# Reading a minibinder interface on a YCII-related protein

The surface covered by this minibinder belongs to a bacterial YCII-related domain-containing protein. It combines an exposed stretch of strands and loops, dotted with charged side chains, and a largely hydrophobic pocket between a helix and neighbouring strands. All structures and outcomes here were computed, so they may not match real binding.

Target sequence: MYIVNLNYIKEVSEVEKHLEEHIKFLEKYYEMGKFICSGRKNPRTGGVILLNAESLSEVEKIILEDPFNINEIAEYEITEFFPTKYNKNFKIFVE

Starting binder: NNYNFDRDFDEFMRFVAGLSVEERVAEYEAELRRAGALIDELRAKARQTGRLRDRLTLKGAHRYFQRVLREFQLFKQRNGLIDEEKDRYAI

Predicted structure:
Amino acid sequence: MYIVNLNYIKEVSEVEKHLEEHIKFLEKYYEMGKFICSGRKNPRTGGVILLNAESLSEVEKIILEDPFNINEIAEYEITEFFPTKYNKNFKIFVE
Amino acid sequence: NNYNFDRDFDEFMRFVAGLSVEERVAEYEAELRRAGALIDELRAKARQTGRLRDRLTLKGAHRYFQRVLREFQLFKQRNGLIDEEKDRYAI
Repeated sequence: MYIVNLNYIKEVSEVEKHLEEHIKFLEKYYEMGKFICSGRKNPRTGGVILLNAESLSEVEKIILEDPFNINEIAEYEITEFFPTKYNKNFKIFVE
Repeated sequence: NNYNFDRDFDEFMRFVAGLSVEERVAEYEAELRRAGALIDELRAKARQTGRLRDRLTLKGAHRYFQRVLREFQLFKQRNGLIDEEKDRYAI
């Protein structure tokens, strides 16, 4: 399971210009069942995406499709982790 | 091109600490525009040269931008300058 930490490298006004396209990118990967949840950070310096993928290489390919990456709005940090403890309602995403 | 981003951050934070709320907003916005433009310049240089030194400088510039942005967002929150309804649904 992967955490993608998205950090803005443009001011929020530039981020907002690409926000609609970014939301469509998110919707695509939610529909595919790869994205589990995502949201803005507090303070709003970027966002976080929680996802399932077969490999780090797949996560990197997904990120290349993000309009925020294409337009150099954000930089990305990827953390892989292996859930060993989770709420019972989260079990559907672990396996 | 001898960058000291930690010193630049400390100097900028001292500078804005003496300003009014309206002046701080203006100066944060101007600084983020300057820092964003510097990132674009340093990215182009790192791509052109391929040197590790230039990639590390670019990473320093990313970190500087993110530190200033974090402080600006915290400042806006503390002063009621955030439209939270609009931001609630954004990533």

The binder laid helix 3 across target residues N7 to K10 and N42 to T45, while helix 2 faced target K10 and E72. Its C-terminal tail reached the pocket, lined by target H22, L26, S38, G39 and I49.

Every mutation was made in the binder. Each mutant was built on and compared with the template, the best design up to then, and its mutations were kept only if it improved on that template.

## 1. F65A/R70T

In helix 3, F65 lay against target Y8, I9 and K10, and R70 against target P43 and T45. Upon F65A/R70T, the complex was predicted to form far less readily. A65 only grazed target I9, and T70 kept just target T45. Losing the ring's broad nonpolar surface was a likely cost, although both side chains shrank together.

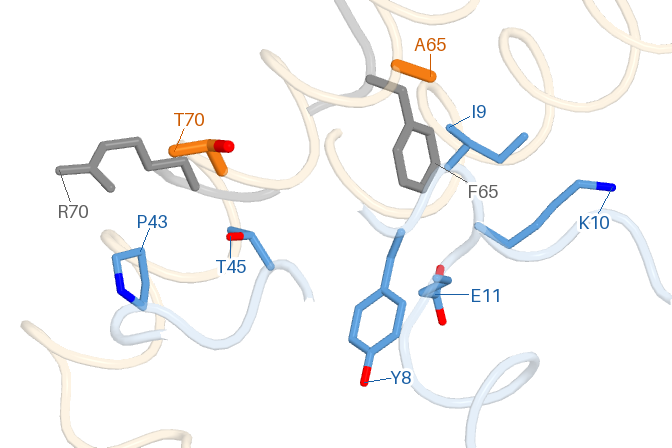
F65A/R70T near target Y8, I9, K10, P43 and T45, with old side chains gray, new ones orange and target residues blue. In every panel, a dashed line is a polar contact in that particular model; the discussion ignores those that don't recur across predictions.

## 2. F65Y/I91A

F65 covered target Y8 to K10, while I91 sat in the pocket and hydrogen-bonded through its backbone to target Y8. In this variant, the modelled interaction was weakened. Y65 kept the ring's contacts and added hydrogen bonds to the backbone of target K10 and E11, but A91 touched only target G47. The emptied pocket may have outweighed those bonds.

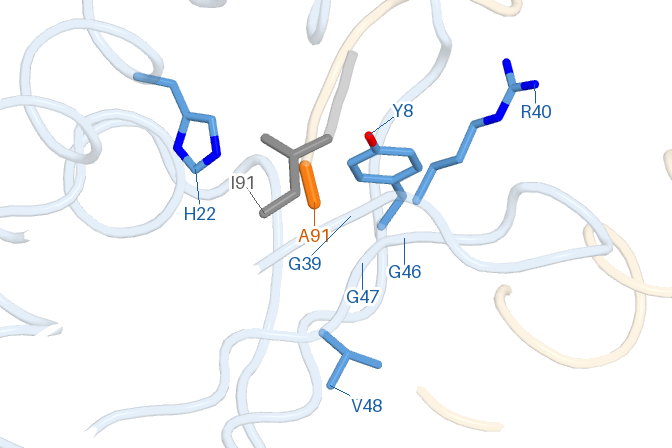
I91A beside target Y8, H22, G39 and G47.

## 3. L69I/Q73E

In helix 3, L69 touched target Y8 and T45, and Q73 hydrogen-bonded to the backbone of target R44. By prediction, L69I/Q73E left the binder holding the target about as tightly, so the template stayed. I69 kept both partners, as suits a similar hydrophobe. E73 lost the hydrogen bond but still lay against target R44, whose positive charge may have compensated.

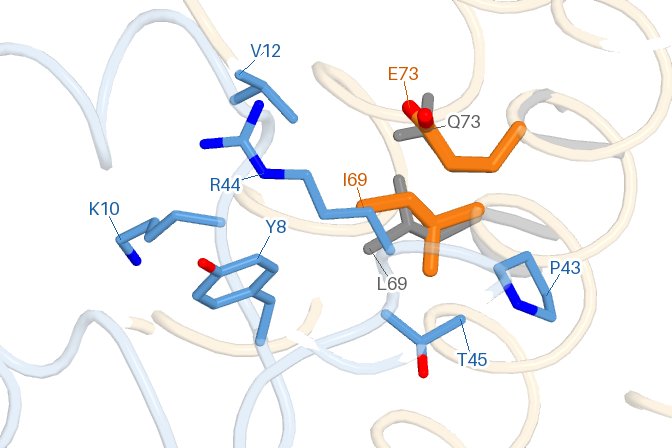
L69I/Q73E near target Y8, R44 and T45.

## 4. R14E/I91F

R14, in helix 1, had no lasting target contact, and I91 occupied the pocket. For R14E/I91F, the interface was predicted to bind better, and this became the template. E14 also made no steady contact. F91 extended its reach to target L6, R40, G46 and G47, and its backbone bonded to target H22 instead of Y8. A flat ring lying over the glycines plausibly helped, though R14E was not tested separately.

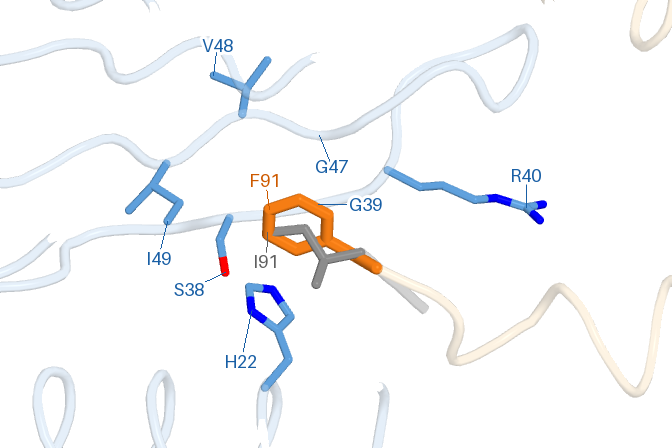
I91F among target H22, S38, G39, R40, G47 and I49.

## 5. A90P/F91E

In the tail, A90 brushed target L19, R40 and R44, next to F91 in the pocket. With these mutations, the modelled complex formed less readily. P90 met target H22, but E91 only skimmed target L26, S38 and G39. A carboxylate is costly to bury among nonpolar groups, and proline may also have constrained the tail.

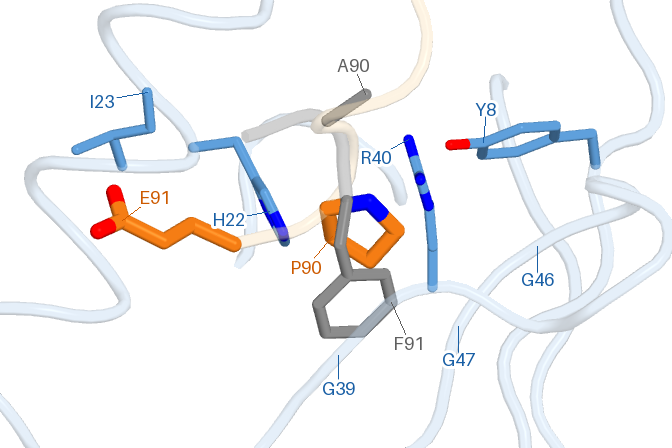
A90P/F91E near target H22, I23, G39 and R40, with the old binder laid onto the new pose.

## 6. I39M/Q77R

I39, in helix 2, touched target I9, and Q77, in helix 3, hydrogen-bonded to target N42. In the I39M/Q77R variant, the predicted interaction was weakened. Both new residues kept those partners, so the contacts offered no clear explanation.

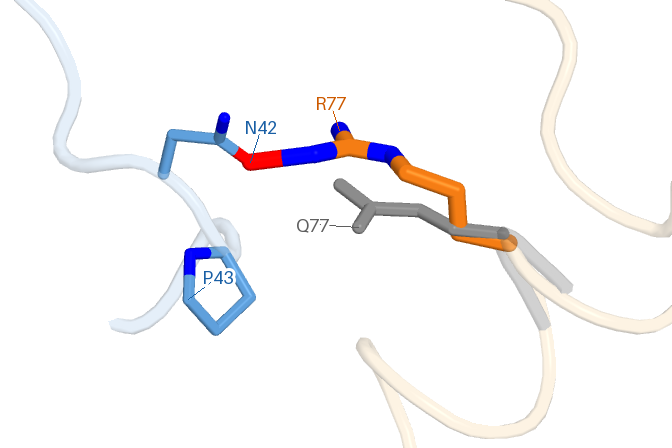
Q77R beside target N42 and P43.

## 7. L69M/F91I

L69 bridged target Y8 and T45, and F91 filled the pocket. This pair was expected to leave the binder attached less tightly. M69 lost target Y8, while I91 regained its backbone bond to that residue but did not reach target L6, S38 or R40. Thinner packing at either site could have been responsible.

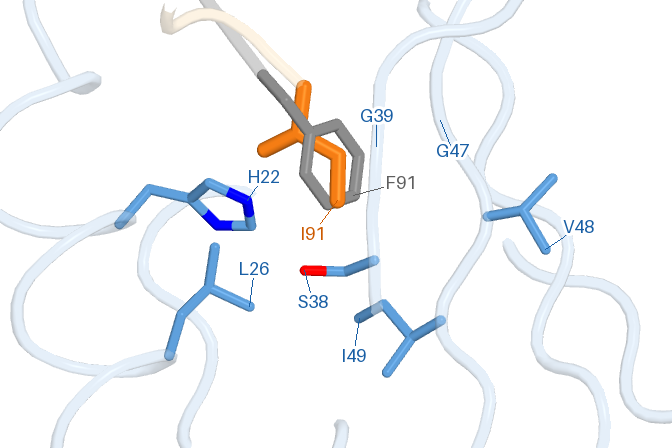
F91I among target H22, L26, G39, G47 and I49.

## 8. R43K/H62E

R43, in helix 2, formed a salt bridge with target E72, and H62, in helix 3, touched target I9 and E75. For this variant, the computed interface bound much as before, and the template was unchanged. K43 preserved the bridge. E62 brought a like charge near target E75, perhaps offset by a new salt bridge from binder K59 to that residue.

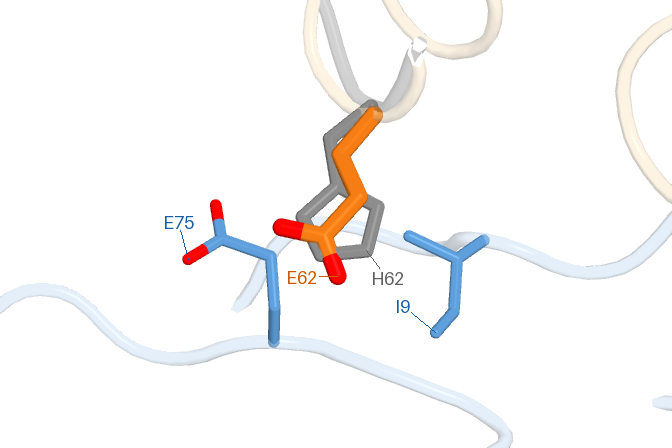
H62E beside target I9 and E75.

## 9. R47H/F91N

R47, in helix 2, made another salt bridge to target E72, and F91 lay in the pocket. Upon R47H/F91N, the complex was predicted to form about as readily, so neither mutation was kept. H47 lost the bridge. N91 touched less of the pocket but hydrogen-bonded to target Y8 and the backbone of target G39, while binder A90 settled against target L19 and I23. A neutral amide could apparently trade some packing for polar bonding.

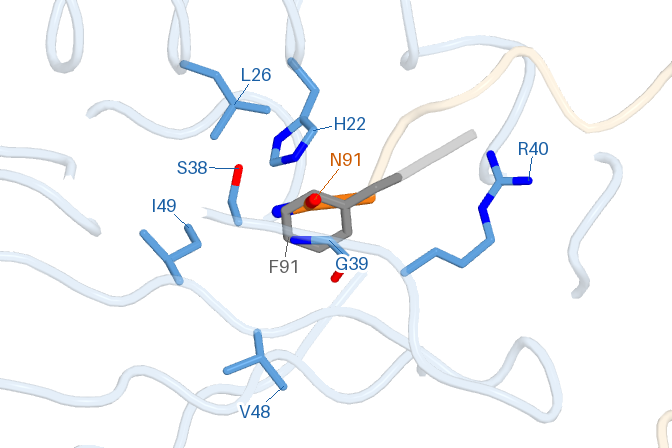
F91N near target H22, L26, S38 and G39.

## 10. F65L/R70K

F65 rested on target Y8 to K10, and R70 on target P43 and T45. In this variant, the modelled interaction was roughly preserved, and the template stood. L65 kept target I9 and K10, and K70 kept target T45. Compared with mutant 1, these longer side chains probably retained enough nonpolar surface.

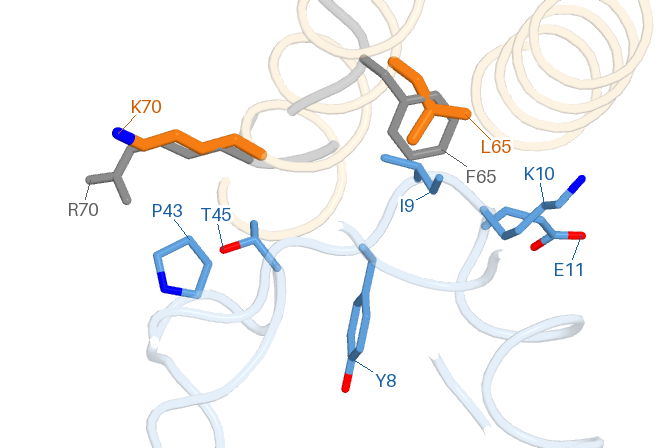
F65L/R70K near target Y8, I9, K10, P43 and T45.

## 11. R55Y/Y89H

Neither R55, in helix 3, nor Y89, in the tail, touched the target consistently. R55Y/Y89H was predicted to leave the binder holding more tightly, and it became the template. The new residues made no steady contacts either. However, binder K59 gained a salt bridge to target E75, and binder A90 engaged target L19 and R40, suggesting an indirect effect.

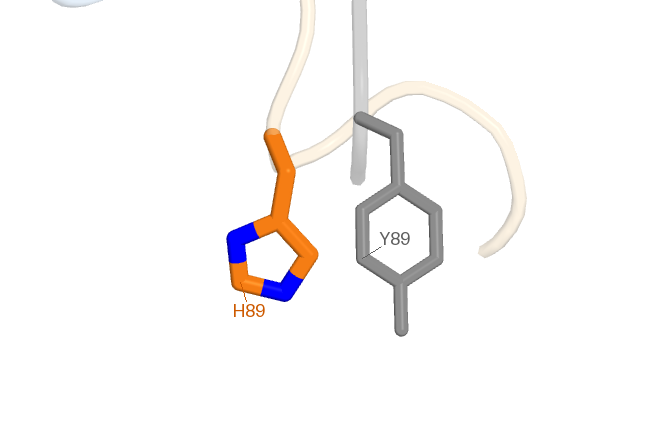
Y89H, with no target residue close enough to draw.

## 12. H62N/L74V

In helix 3, H62 touched target I9 and E75, and L74 touched target P43. For H62N/L74V, the interface was expected to bind worse. Both sites kept their partners, and N62 added a hydrogen bond to target E75. Binder K59 lost its bridge to that glutamate, which may have contributed.

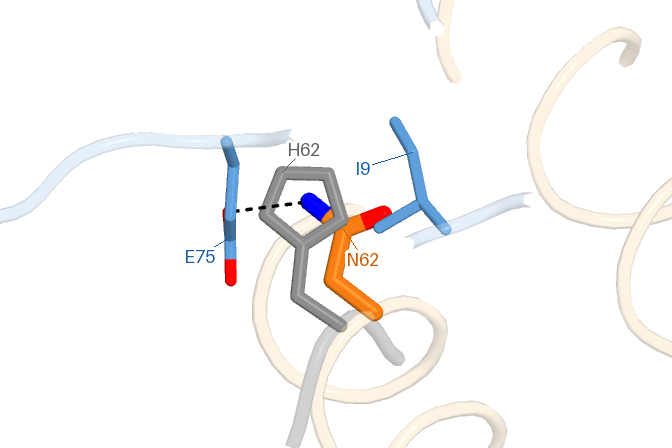
H62N beside target I9 and E75.

## 13. E29W/D87E

E29, in helix 2, grazed target E11. D87, in the tail, made a salt bridge to target R44 and a backbone hydrogen bond to target R40. Upon E29W/D87E, the modelled complex formed far less readily. W29 lay against target E11, but E87 had no stable contact. Despite its unchanged charge, the longer side chain may have unseated the tail, though a cost from tryptophan could not be excluded.

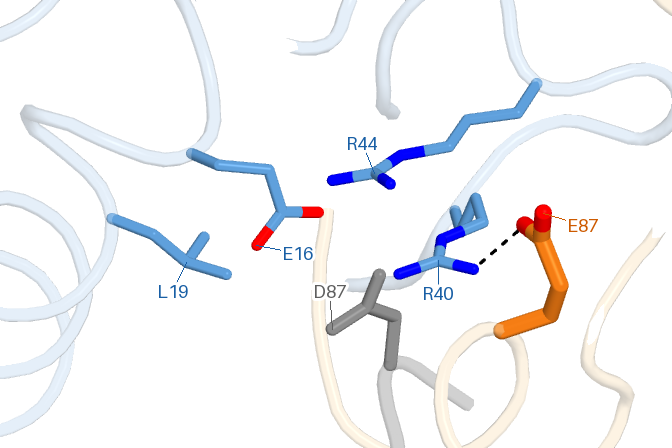
D87E near target E16, L19, R40 and R44.

## 14. I39G/Q48R

In helix 2, I39 touched target I9, while Q48 had no regular partner. In the I39G/Q48R variant, the predicted interaction was strengthened, making it the template. Neither new residue contacted the target steadily, so the contacts did not explain the gain. The packing from I39 was evidently dispensable here.

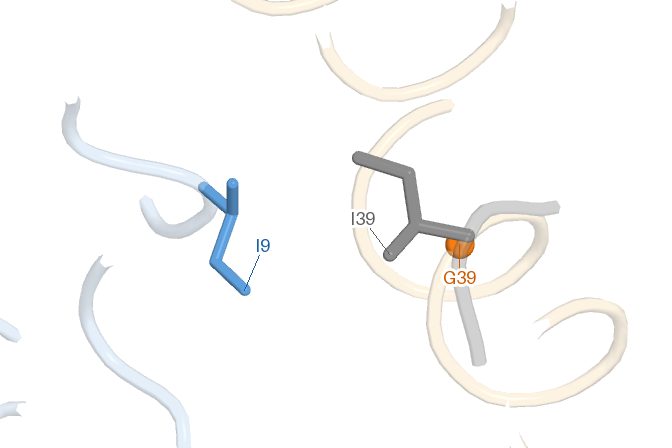
I39G beside target I9.

## 15. Q73Y/F91A

Q73 touched target P43 and bonded to the backbone of target R44, while F91 filled the pocket. These mutations were predicted to leave the binder holding far less tightly. Y73 met both partners without the hydrogen bond, and A91 scarcely engaged the pocket. Binder Q66 and Q77 also lost their earlier hydrogen bonds, so the disruption probably spread along helix 3.

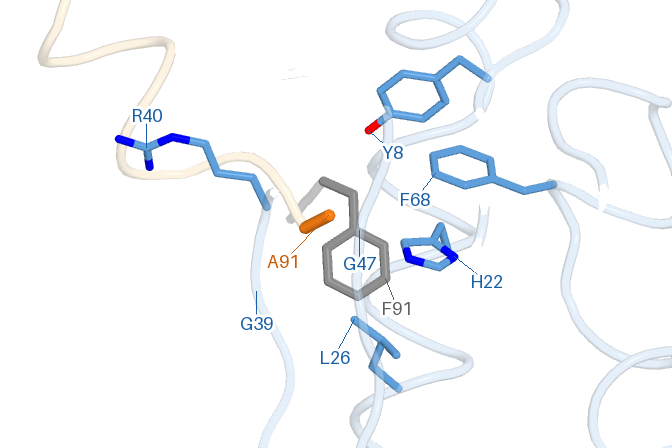
F91A near target Y8, H22, L26, G39 and R40.

## 16. F65Y/Q66S

F65 covered target Y8 to K10. Its neighbour Q66 touched target N7 and hydrogen-bonded to the backbone of target Y8 and T45. For this variant, the computed interface bound far worse. Y65 made the same contacts as in mutant 2, whereas S66 only brushed target N7 and Y8. Serine was probably too short to link the two stretches of backbone, although tyrosine was never tested alone.

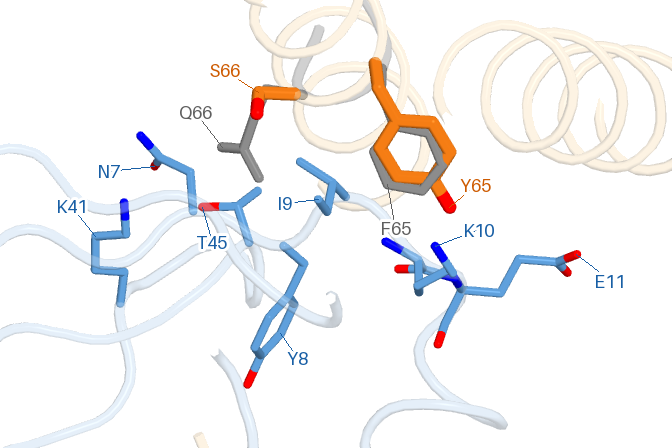
F65Y/Q66S near target N7, Y8, K10, E11 and T45.

## 17. F65L/Q73L

F65 lay over target Y8 to K10, and Q73 bonded to the backbone of target R44. Upon F65L/Q73L, the complex was predicted to form far less readily. L65 lost target Y8, L73 touched target P43 to T45 without hydrogen bonding, and binder Q66 lost its bonds to the target backbone. Since F65L had been tolerated in mutant 10, suspicion fell on Q73L, though that comparison involved another template and partner mutation.

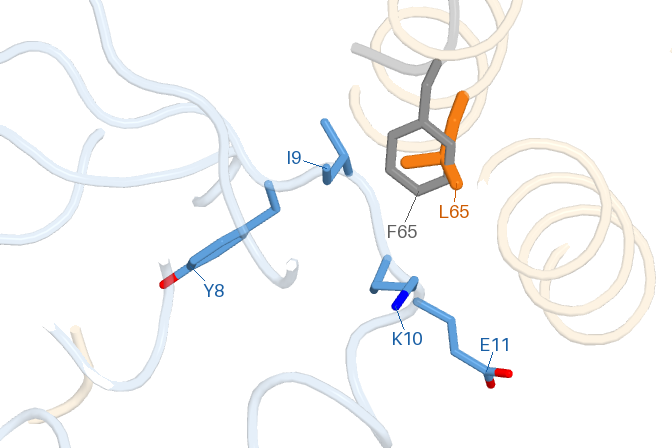
F65L beside target Y8, I9, K10 and E11.

## 18. L74N/F91Y

L74 rested on target P43, and F91 reached pocket residues including target L6 and I49. In this variant, the modelled interaction was weakened. N74 still touched the proline, but Y91 lost target L6 and I49. The hydroxyl may have suited that nonpolar region poorly, and asparagine offered the proline a less hydrophobic partner.

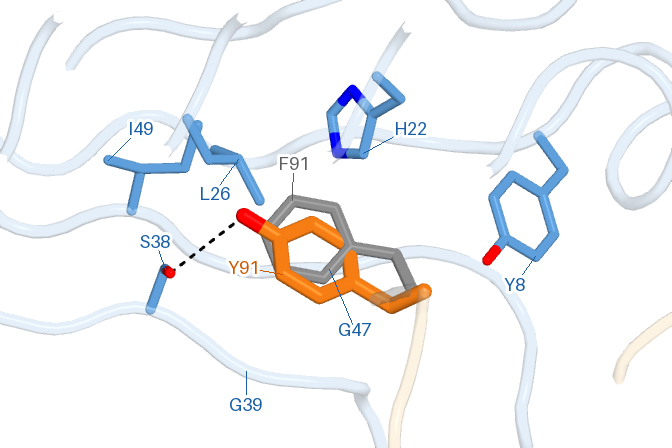
F91Y among target Y8, H22, L26, G39 and I49.

## The resulting design

The best design was mutant 14, carrying R14E/I39G/Q48R/R55Y/Y89H/I91F. It was predicted to bind far better than the starting binder, with a confidently modelled interface. Of its mutated residues, only F91 contacted the target steadily.

Final binder: NNYNFDRDFDEFMEFVAGLSVEERVAEYEAELRRAGALGDELRAKARRTGRLRDYLTLKGAHRYFQRVLREFQLFKQRNGLIDEEKDRHAF

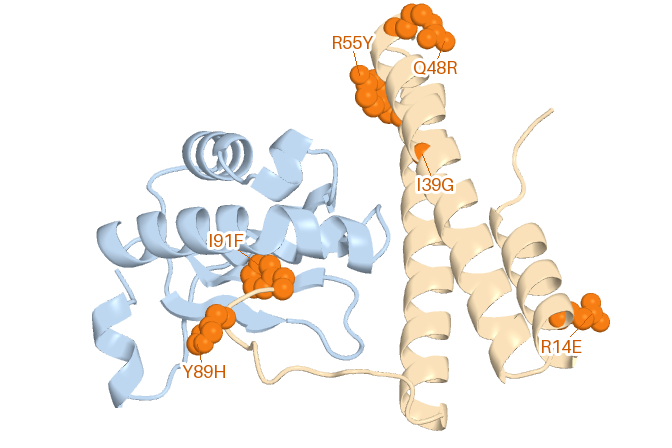
The final complex, with the target pale blue, the binder pale orange and side chains differing from the start as orange spheres.

## What this target wants from a binder

Because mutations came in pairs, each preference remained an inference. The predictions favored phenylalanine at binder position 91, reaching target L6, H22, L26 and I49. Asparagine was tolerated with added hydrogen bonding, whereas alanine, glutamate and tyrosine appeared only in poorer mutants. They also favored keeping D87, which tied the tail to target R40.

Along binder helix 3, they favored a sizeable hydrophobe at 65, preferably phenylalanine, against target Y8 to K10, and leucine or isoleucine at 69 against target Y8 and T45. Glutamines at 66 and 73 supplied hydrogen bonds to the target backbone, with glutamate tolerated at 73. H62, L74 and Q77 were best left alone. On helix 2, a positive residue at 43 suited target E72, while the bridge from 47 seemed dispensable.

The predictions argued most strongly against mutants that shortened binder residue 65 to alanine or 66 to serine, lengthened D87, or placed leucine or tyrosine at 73.